Reading a Four-Helix Minibinder Against a Bacterial Nuclease, One Substitution at a Time

The target is a nuclease from bacteria, one of the enzymes that cut nucleic acids; the sequence shown may be a single domain of it. The binder is an 83-residue minibinder built from four helices.

Target sequence: MRRMQRVNPIRTTVRIVADDRENAGGVIEALRGMDGVTIEVRRLASGDFVVEDRFTVERKALADFAQSVVDARLFKQAAALAEGSRRGILILEGRWPDLHSEISRESLQGALITVSVFYGLAVLRSLDAVETARLLVYLGRQAQRFARGALPRPGYRPKGKRVRQLFLLQGLPGIGPGRAARLLERFGSVQGVTVATADELAAIDGIGETTAAKIRWALEEPRGRFDV

Starting design: NYRELADLLEELVRLMREKRPPEEVGDMMEKILRLPGLSEEEIKIVKDFVVGLYSRFPGRDEEALEDIIFGFEFVARRVRRAA

Structure prediction before any mutation:
Amino acid sequence: MRRMQRVNPIRTTVRIVADDRENAGGVIEALRGMDGVTIEVRRLASGDFVVEDRFTVERKALADFAQSVVDARLFKQAAALAEGSRRGILILEGRWPDLHSEISRESLQGALITVSVFYGLAVLRSLDAVETARLLVYLGRQAQRFARGALPRPGYRPKGKRVRQLFLLQGLPGIGPGRAARLLERFGSVQGVTVATADELAAIDGIGETTAAKIRWALEEPRGRFDV
Amino acid sequence: NYRELADLLEELVRLMREKRPPEEVGDMMEKILRLPGLSEEEIKIVKDFVVGLYSRFPGRDEEALEDIIFGFEFVARRVRRAA
């Protein structure tokens, strides 16, 4: 029996829905062997997996991707994956050196850039079904952190008001994702943080008097050219 | 500029539907790809890919051509909604 860790109470199981046509692919079996994962198997309208109701994921062998480029099915598949409110993720599974195809490497590169640029799809690589399962869980953990106000990673363009508020707060000196979440929780809004006193800011766990003073300095209106 | 991008994508779709020469499709693709600021190498790779597919299908595989057109129509509609 594993020791309960007090420091991580908000961690929940990652919820994954797998399309019922994925039963023989090895990913569902790998997910069932992982702690902290809840799996539902049912028919999906598009994609092979839905992760935390935030991502629609298509799993595709490199050879199948190459074939979809050759027969132009790629465009319809990319549009279907990009449809709806969930973010589309394409996981390409397999080893590049083992790929044999009619199309050139440059055409495959062109296809990858096309789905990213025009369809906004994120493309991830995996070696096999076990690594694919690990990527699905990782995506789920990122979705959970996003829902709780933590920013997922550098370069992500946040959506929703709460995520934008957390992004803005992280522009303050000394404020990372955890401190930004605590500030927003305590003060209710970005505006609430901007009007908080240095003493009120310093009361937040992980924010001391020095950091609070730097925050107040960053938020105060310029007083004029006479203030050096 | 999303409005300009949507206009160019809609024109690309029209050129493909009219089965215009690959050179005209390629010129339009180049205009489209410059808007998001792709490098010259990236522009060449994507343009050669799309034009290469386009040049194979009219008059030979109309289903594949319709799939390409559908894909760019989808993109044009999404860009238009974001404009």

The site lies mostly on helices of the target. It mixes greasy and aromatic residues (V69, F75, V117, F118, Y119) with small ones (G110, A111, A79) and charged ones (D71, K76, E83). The starting design meets it with helices 2, 3 and 4. Helix 2 leans on the target's F118, helix 3 runs past F75, S107 and G110, and helix 4 lies near K76, E83 and Y119.

Structures and outcomes here are all computed, not measured, so experiments might tell a different story. Each variant below is compared with the baseline, meaning the best design so far, and a substitution is carried forward only if its variant becomes the new baseline.

1. Q: Does F49Q sacrifice binding strength?
A: Yes, a great deal of predicted strength is sacrificed, and the starting design remains the baseline. F49 sits on helix 3 of the binder, where its ring touches the target's V69, F75, S107, G110, A111 and T114. With Q49 the model finds no placement it trusts, so the new contacts are unknown. A likely reason is that glutamine is polar and lacks the ring that fills this largely greasy spot.

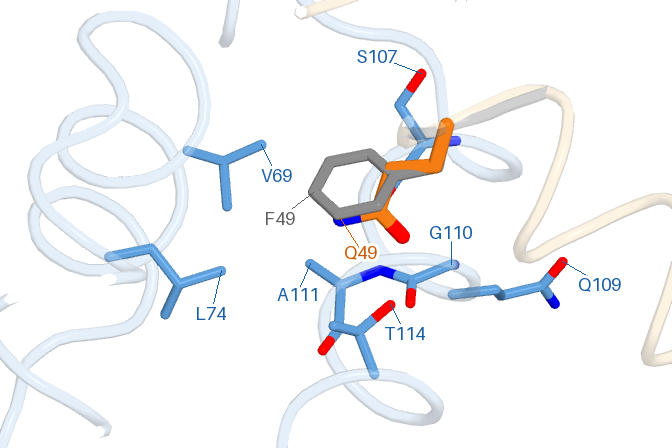
F49Q on the binder, laid onto the earlier design's pose, with the old side chain in gray, the new one in orange and target residues including V69, S107, G110 and T114 in blue. Dashes in these pictures mark polar contacts in a single prediction; the text goes by what most predictions agree on, which may be fewer bonds.

2. Q: Relative to the baseline, is the F49Y+F74R+V75A variant a tighter or a looser binder of the target?
A: Looser, by prediction, though not drastically so; the baseline is unchanged. On helix 3, Y49 keeps most of F49's contacts, loses T114, and gains a side-chain hydrogen bond to the backbone of the target's V69. On helix 4, R74 forms a salt bridge with the target's E83 but gives up the contacts F74 made with A82 and Y119, while A75 still touches F118 and Y119. The salt bridge between the binder's D67 and the target's K76 also disappears. The new polar contacts perhaps don't repay what is lost, but with three substitutions together, no single one can be blamed.

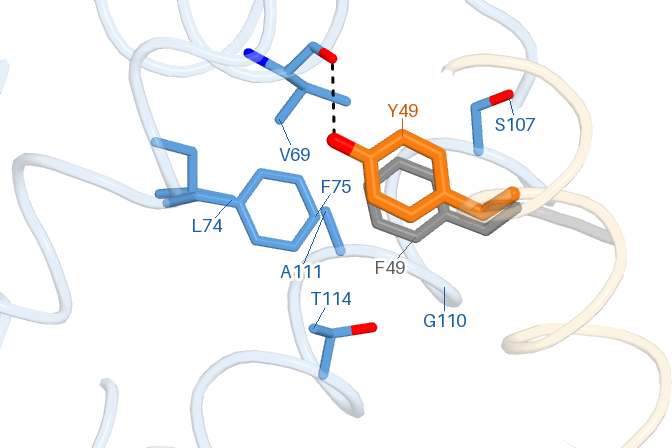
F49Y on the binder, near the target's V69, F75, S107, G110, A111 and T114.

3. Q: Is G71S expected to increase the affinity of the binder for the target?
A: No; a large decrease is expected, and the baseline stands. G71 is on helix 4, and its backbone makes a hydrogen bond to the target's Y119. The model has no trustworthy placement for the serine variant, so the fate of that bond can't be read. Glycine has no side chain, and even serine's small one may be too much where the two chains run this close.

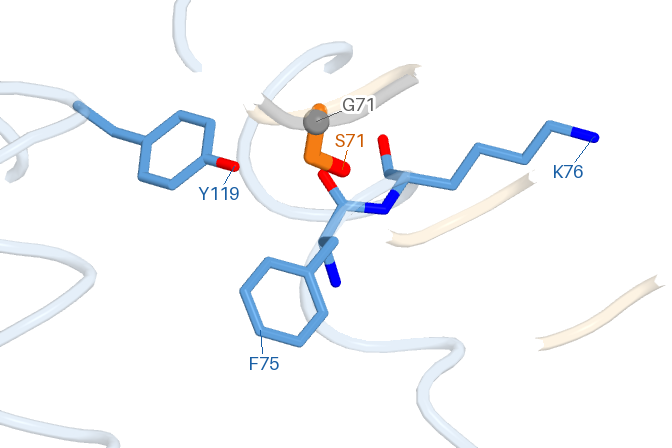
G71S on the binder, laid onto the earlier design's pose, near the target's F75, K76 and Y119.

4. Q: Please excuse the basic question, but what does F74V do to affinity for the target?
A: It reduces it sharply, according to the model, so F74 stays in the baseline. This helix 4 phenylalanine touches the target's A79, A82, E83 and Y119. Once it is valine, the predicted complex is too uncertain to list contacts. Valine is still greasy, which suggests that greasiness alone isn't enough here: it is smaller than phenylalanine and has no ring to set against Y119.

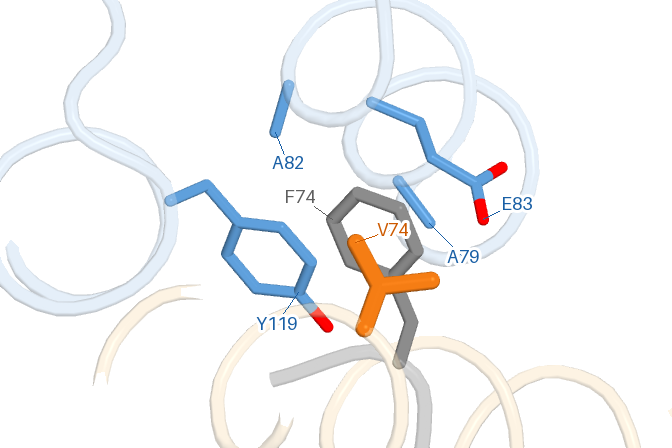
F74V on the binder, near the target's A79, A82, E83 and Y119.

5. Q: Could you please describe how the D61N+I68M+V75P variant fares against the target compared with the baseline?
A: It is predicted to fare far worse, and nothing is carried forward. D61, in the loop before helix 4, has no steady contact with the target. I68 touches A72 and F75, and V75 touches F118 and Y119, both from helix 4. The model gives no dependable pose for the variant. Proline is a poor fit inside a helix, so V75P is a natural suspect, but the three substitutions were never separated.

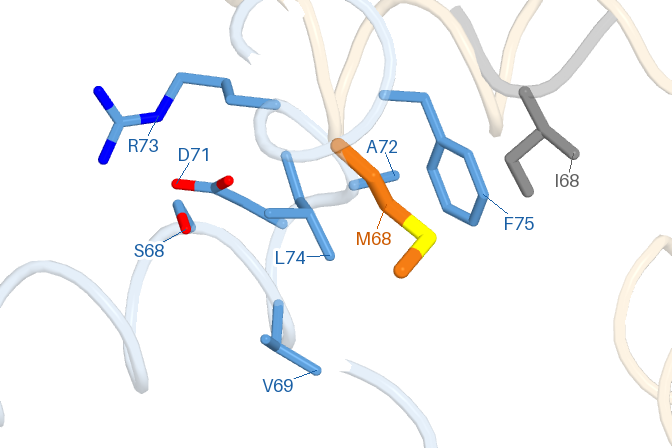
I68M on the binder, laid onto the earlier design's pose, near target residues including V69, D71, A72 and F75.

6. Q: If we swap in the L38S variant, does the binder hold onto the target any differently?
A: Yes, it loses much of its predicted hold, and L38 stays. L38 sits in the loop between helices 2 and 3, where it touches the target's V117. The serine variant gets no reliable pose, so its contacts can't be described. Serine is smaller and polar, a plausible mismatch for a greasy valine, though one modest contact seems a thin explanation for so large a drop.

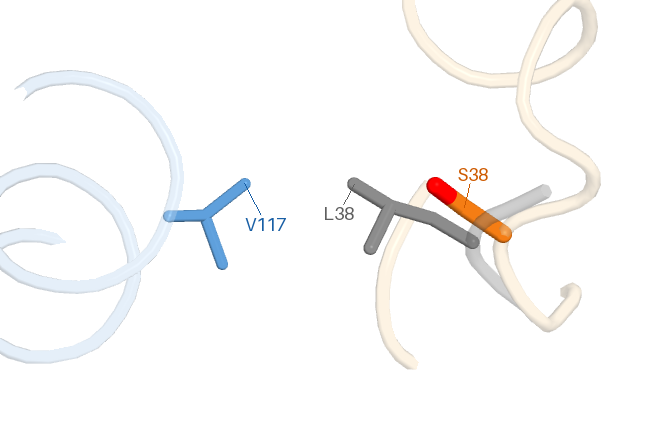
L38S on the binder, near the target's V117.

7. Q: Does L53K+I68K+V75E sacrifice binding strength?
A: Yes, the model expects a severe loss, and the baseline keeps all three original residues. L53 on helix 3 touches the target's F75; I68 on helix 4 touches A72 and F75; V75, further along helix 4, touches F118 and Y119. No clear pose emerges for the variant. Three greasy side chains become charged ones facing mostly greasy or aromatic neighbors, which probably costs binding, though the share of each is unknown.

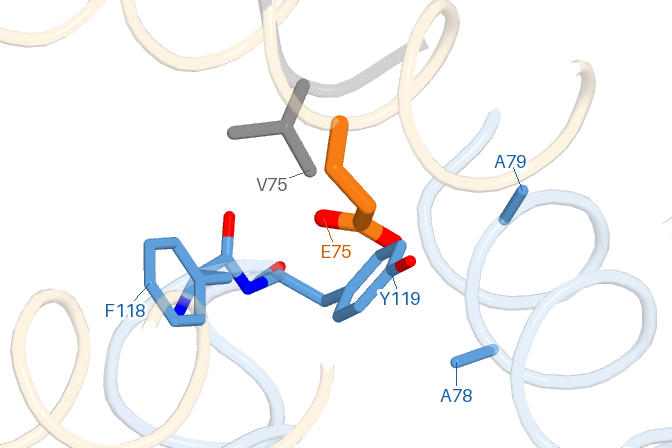
V75E on the binder, laid onto the earlier design's pose, near the target's A78, A79, F118 and Y119.

8. Q: Relative to the baseline, is the M29R+I32Y+V75M variant a tighter or a looser binder of the target?
A: Much looser, the prediction says, and the baseline does not move. M29 and I32 on helix 2 both touch the target's F118, as does V75 on helix 4, which also reaches Y119. The substitutions bring a positive charge, a larger ring and a longer greasy chain to the surroundings of F118. The model can't place the result with confidence, so the contacts don't show which change matters most.

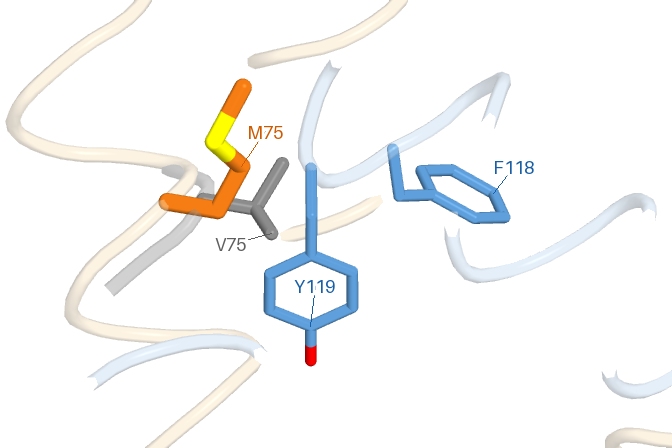
V75M on the binder, laid onto the earlier design's pose, near the target's F118 and Y119.

9. Q: Is D67N expected to increase the affinity of the binder for the target?
A: Yes, an increase is expected, and D67N is carried into a new baseline. On helix 4, D67 touches the target's K76 and forms a salt bridge with it. N67 gives up that salt bridge but still touches K76, adds contact with A72, and makes a side-chain hydrogen bond to the backbone of the target's D71. The binder's F57 loses its own contact with A72. One plausible reason for the gain is that asparagine stays polar without placing a negative charge near the acidic D71.

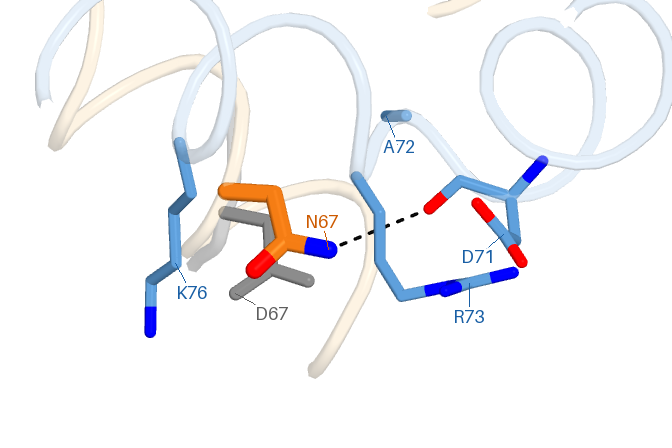
D67N on the binder, near the target's D71, A72, R73 and K76.

10. Q: Please excuse the basic question, but what does P36L+E42Q+F70Y do to affinity for the target?
A: It raises it, by prediction, and all three substitutions join D67N in the baseline. P36, on helix 2, had no steady contact with the target; L36 now touches F118. Residue 42, on helix 3, has no steady contact before or after. On helix 4, Y70 touches K76 and A79 just as F70 did. Elsewhere, F57 regains A72 while I68 loses it. The new greasy contact from L36 may help, but the variant doesn't isolate it.

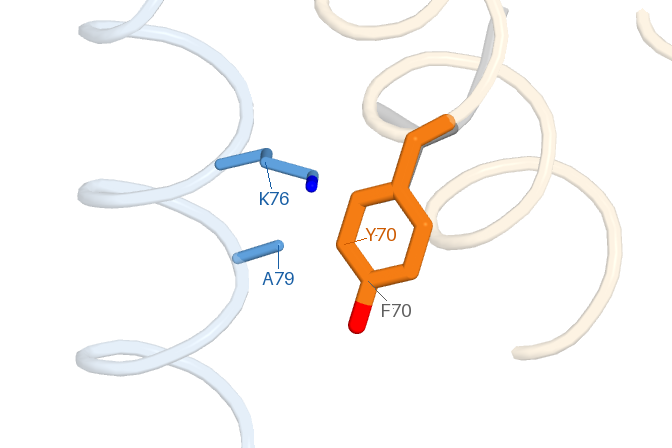
F70Y on the binder, near the target's K76 and A79.

11. Q: Could you please describe how the F49P+A64N+R78F variant fares against the target compared with the baseline?
A: It fares far worse in the model, so none of the three is kept. F49 holds its broad set of contacts from helix 3, while A64 and R78, both on helix 4, only graze the target: A64 near D71 and A72, R78 near A82 and Y119. The variant has no dependable pose. Proline removes the ring at 49 and tends to disrupt helices, which could well explain the drop, but the other two substitutions can't be cleared.

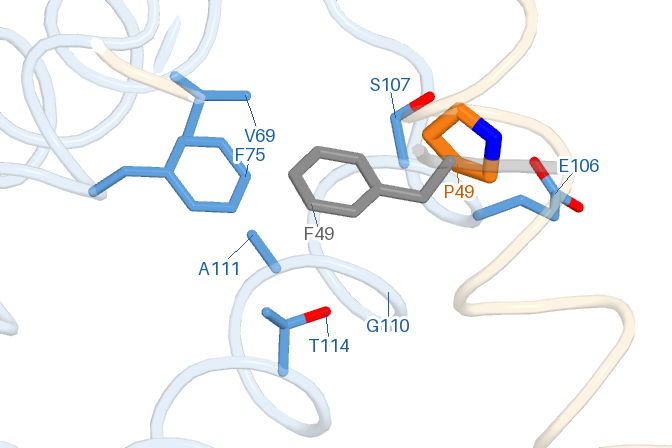
F49P on the binder, laid onto the earlier design's pose, near target residues including V69, F75, S107, G110 and T114.

12. Q: If we swap in the F49A variant, does the binder hold onto the target any differently?
A: Yes, it is predicted to lose much of its hold, and F49 remains. This time the pose is readable. A49 still touches the target's S107 and G110 but no longer reaches V69, F75, A111 or T114. The binder's L53 picks up V69, while F72 loses F75. Alanine is greasy but small, so the likeliest reading is that it leaves unfilled the space the ring occupied.

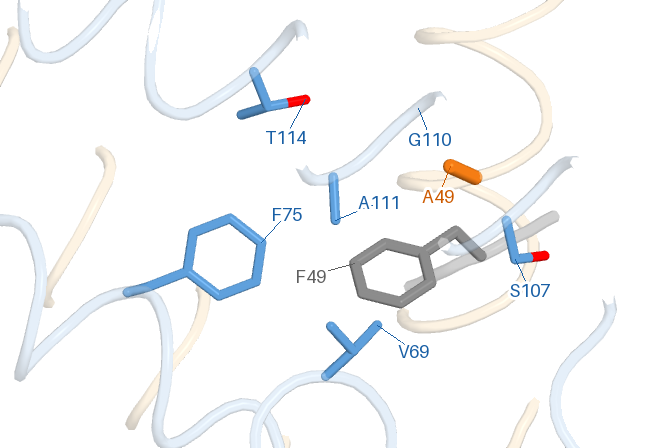
F49A on the binder, near the target's V69, F75, S107, G110, A111 and T114.

13. Q: Does L36F sacrifice binding strength?
A: No, predicted strength is preserved, with no gain either, so L36 stays in the baseline. From helix 2, L36 touches the target's F118. F36 touches F118 and also V117, while the binder's L38 loses its contact with V117. Both side chains are large and greasy, and one contact seems simply to stand in for another.

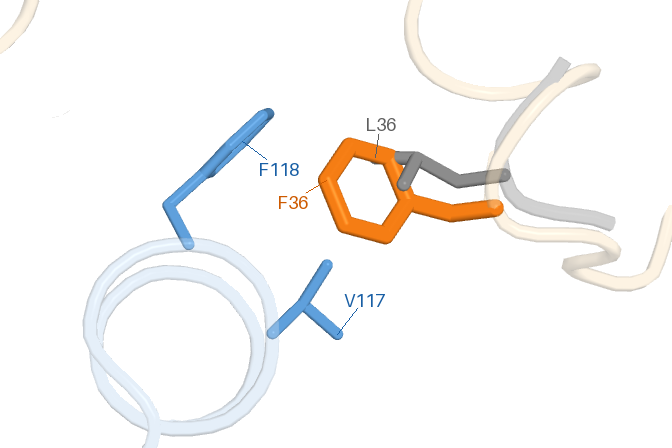
L36F on the binder, with the old binder laid onto the new pose, near the target's V117 and F118.

14. Q: Relative to the baseline, is the R56K+N67K+V75A variant a tighter or a looser binder of the target?
A: Much looser, as modelled, and the baseline is kept. The binder shifts in its pose. K56, on helix 3, gains a side-chain hydrogen bond to the backbone of the target's V70. K67, on helix 4, forms a salt bridge with E83, but N67's hydrogen bond to D71 is gone. A75 keeps F118 and loses Y119, and the hydrogen bond from G71's backbone to Y119 is lost, although K67's backbone now makes one there. New charged and polar contacts evidently don't guarantee a better prediction; which substitution drives the shift is unclear.

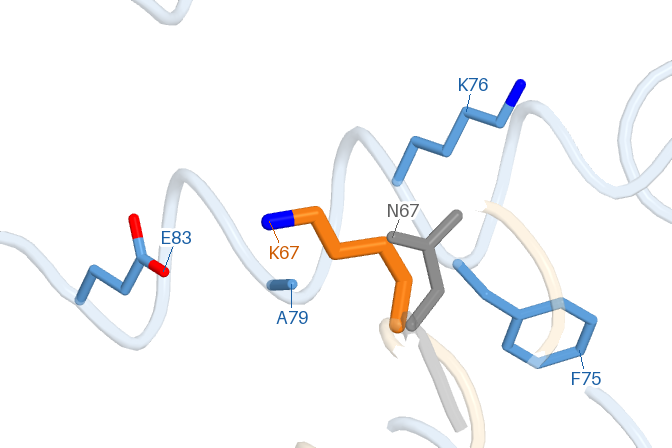
N67K on the binder, with the old binder laid onto the new pose, near the target's F75, K76, A79 and E83.

15. Q: Is I32S expected to increase the affinity of the binder for the target?
A: No; no real change is expected, and I32 stays in the baseline. On helix 2, I32 touches the target's F118, and S32 has no steady contact at all. Losing a greasy contact might be expected to hurt. Other binder residues also touch F118, though, among them M29, L33 and L36, and they may cover for the loss. L36 also gains V117.

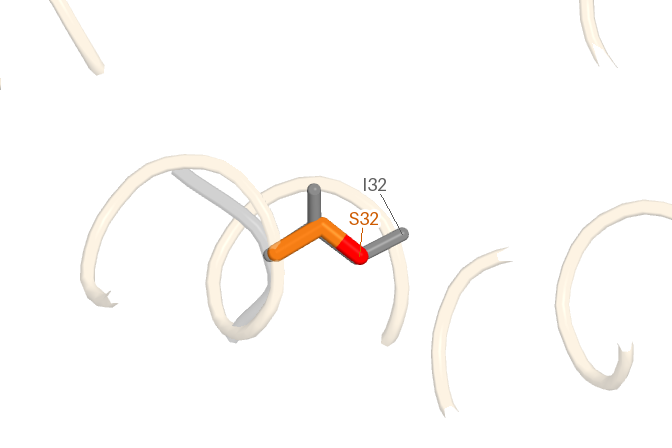
I32S on the binder, with the old binder laid onto the new pose and no target residue close enough to be drawn.

16. Q: Please excuse the basic question, but what does F49V+L53F+F74Y do to affinity for the target?
A: It reduces it heavily, the model predicts, and the baseline is unchanged. F49 and L53 are on helix 3, both touching the target's F75, and F74 on helix 4 touches A79, A82, E83 and Y119. No trustworthy pose is available for the variant. Valine is smaller than phenylalanine and has no ring, so a poorly filled spot at 49 is a reasonable guess, but L53F and F74Y may contribute too.

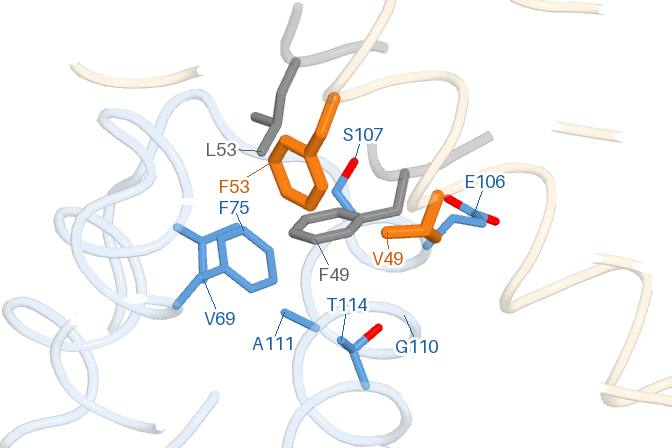
F49V and L53F on the binder, near target residues including V69, F75, S107, G110 and T114.

17. Q: Could you please describe how the N67I variant fares against the target compared with the baseline?
A: It is expected to fare far worse, so N67 is retained. N67 makes its side-chain hydrogen bond to the backbone of D71 and touches A72, R73 and K76. I67 only grazes A72, F75 and K76. The backbone hydrogen bond from G71 to Y119 is lost as well, along with L38's contact with V117 and Y70's with K76. Isoleucine can't make a side-chain hydrogen bond, which probably matters beside these polar neighbors.

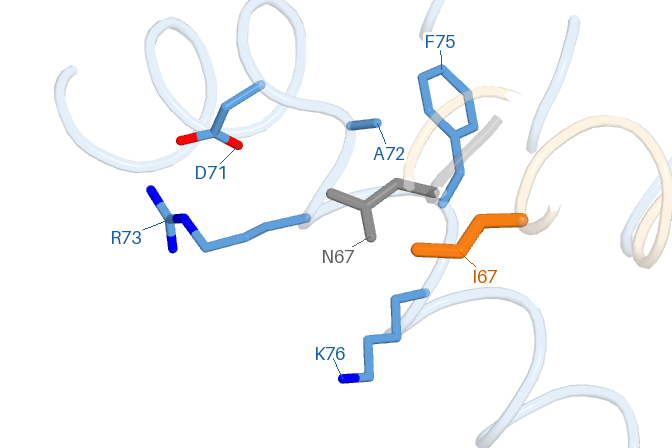
N67I on the binder, near the target's D71, A72, R73, F75 and K76.

18. Q: If we swap in the F72Y variant, does the binder hold onto the target any differently?
A: Not really; the predicted hold is about the same, and F72 stays. From helix 4, both F72 and Y72 touch the target's F75 and F118. The aromatic ring is kept, which likely explains the small effect. L38 loses its contact with V117, apparently at little cost here.

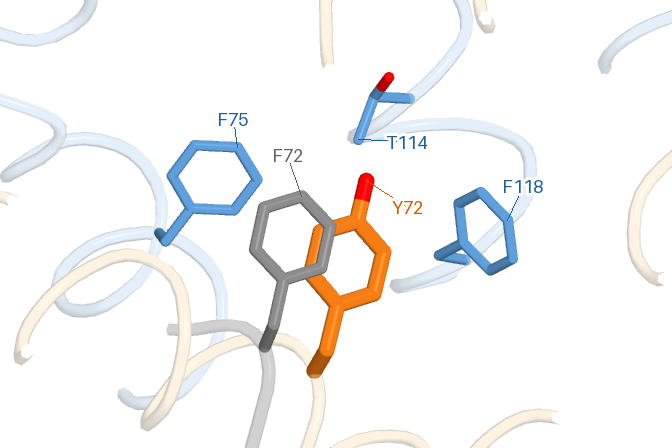
F72Y on the binder, near the target's F75, T114 and F118.

The best design overall is therefore the one with P36L, E42Q, D67N and F70Y, predicted to bind far better than the starting design.

Final design: NYRELADLLEELVRLMREKRPPEEVGDMMEKILRLLGLSEEQIKIVKDFVVGLYSRFPGRDEEALENIIYGFEFVARRVRRAA

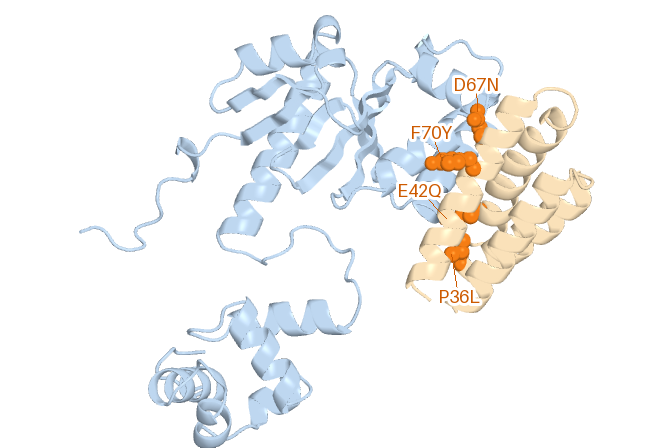
The whole final complex, with the target in pale blue, the binder in pale orange, and the side chains that differ from the start as orange spheres.

What does this target want from a binder? The predictions favor a large aromatic side chain at position 49, set among the target's V69, F75, S107, G110, A111 and T114. Glutamine and alanine each fail there on their own, and proline and valine fail in company. Tyrosine keeps most of the contacts, but was tried only within a weaker group. Phenylalanine is also favored at 74, beside A79, A82, E83 and Y119, since valine alone costs a great deal.

Position 67 favors a side chain that is polar but uncharged. Asparagine improves on aspartate, isoleucine is far worse, and lysine appears only in a group that fares badly. At 71, glycine is the safe choice beside Y119.

Around F118 the predictions favor a greasy surface with some slack in it. I32S, L36F and F72Y all leave the outcome about level. L38 is less forgiving when changed to serine, even though its contact with V117 can vanish in other variants without much harm.

Avoid shrinking the key rings, and don't count on a new salt bridge with E83 to rescue a variant; the two groups that gained one both did worse. Charges at 53, 68 and 75 look risky, but those substitutions came together, and position 75 was never tested alone. The separate shares of P36L, E42Q and F70Y in the improvement also remain open.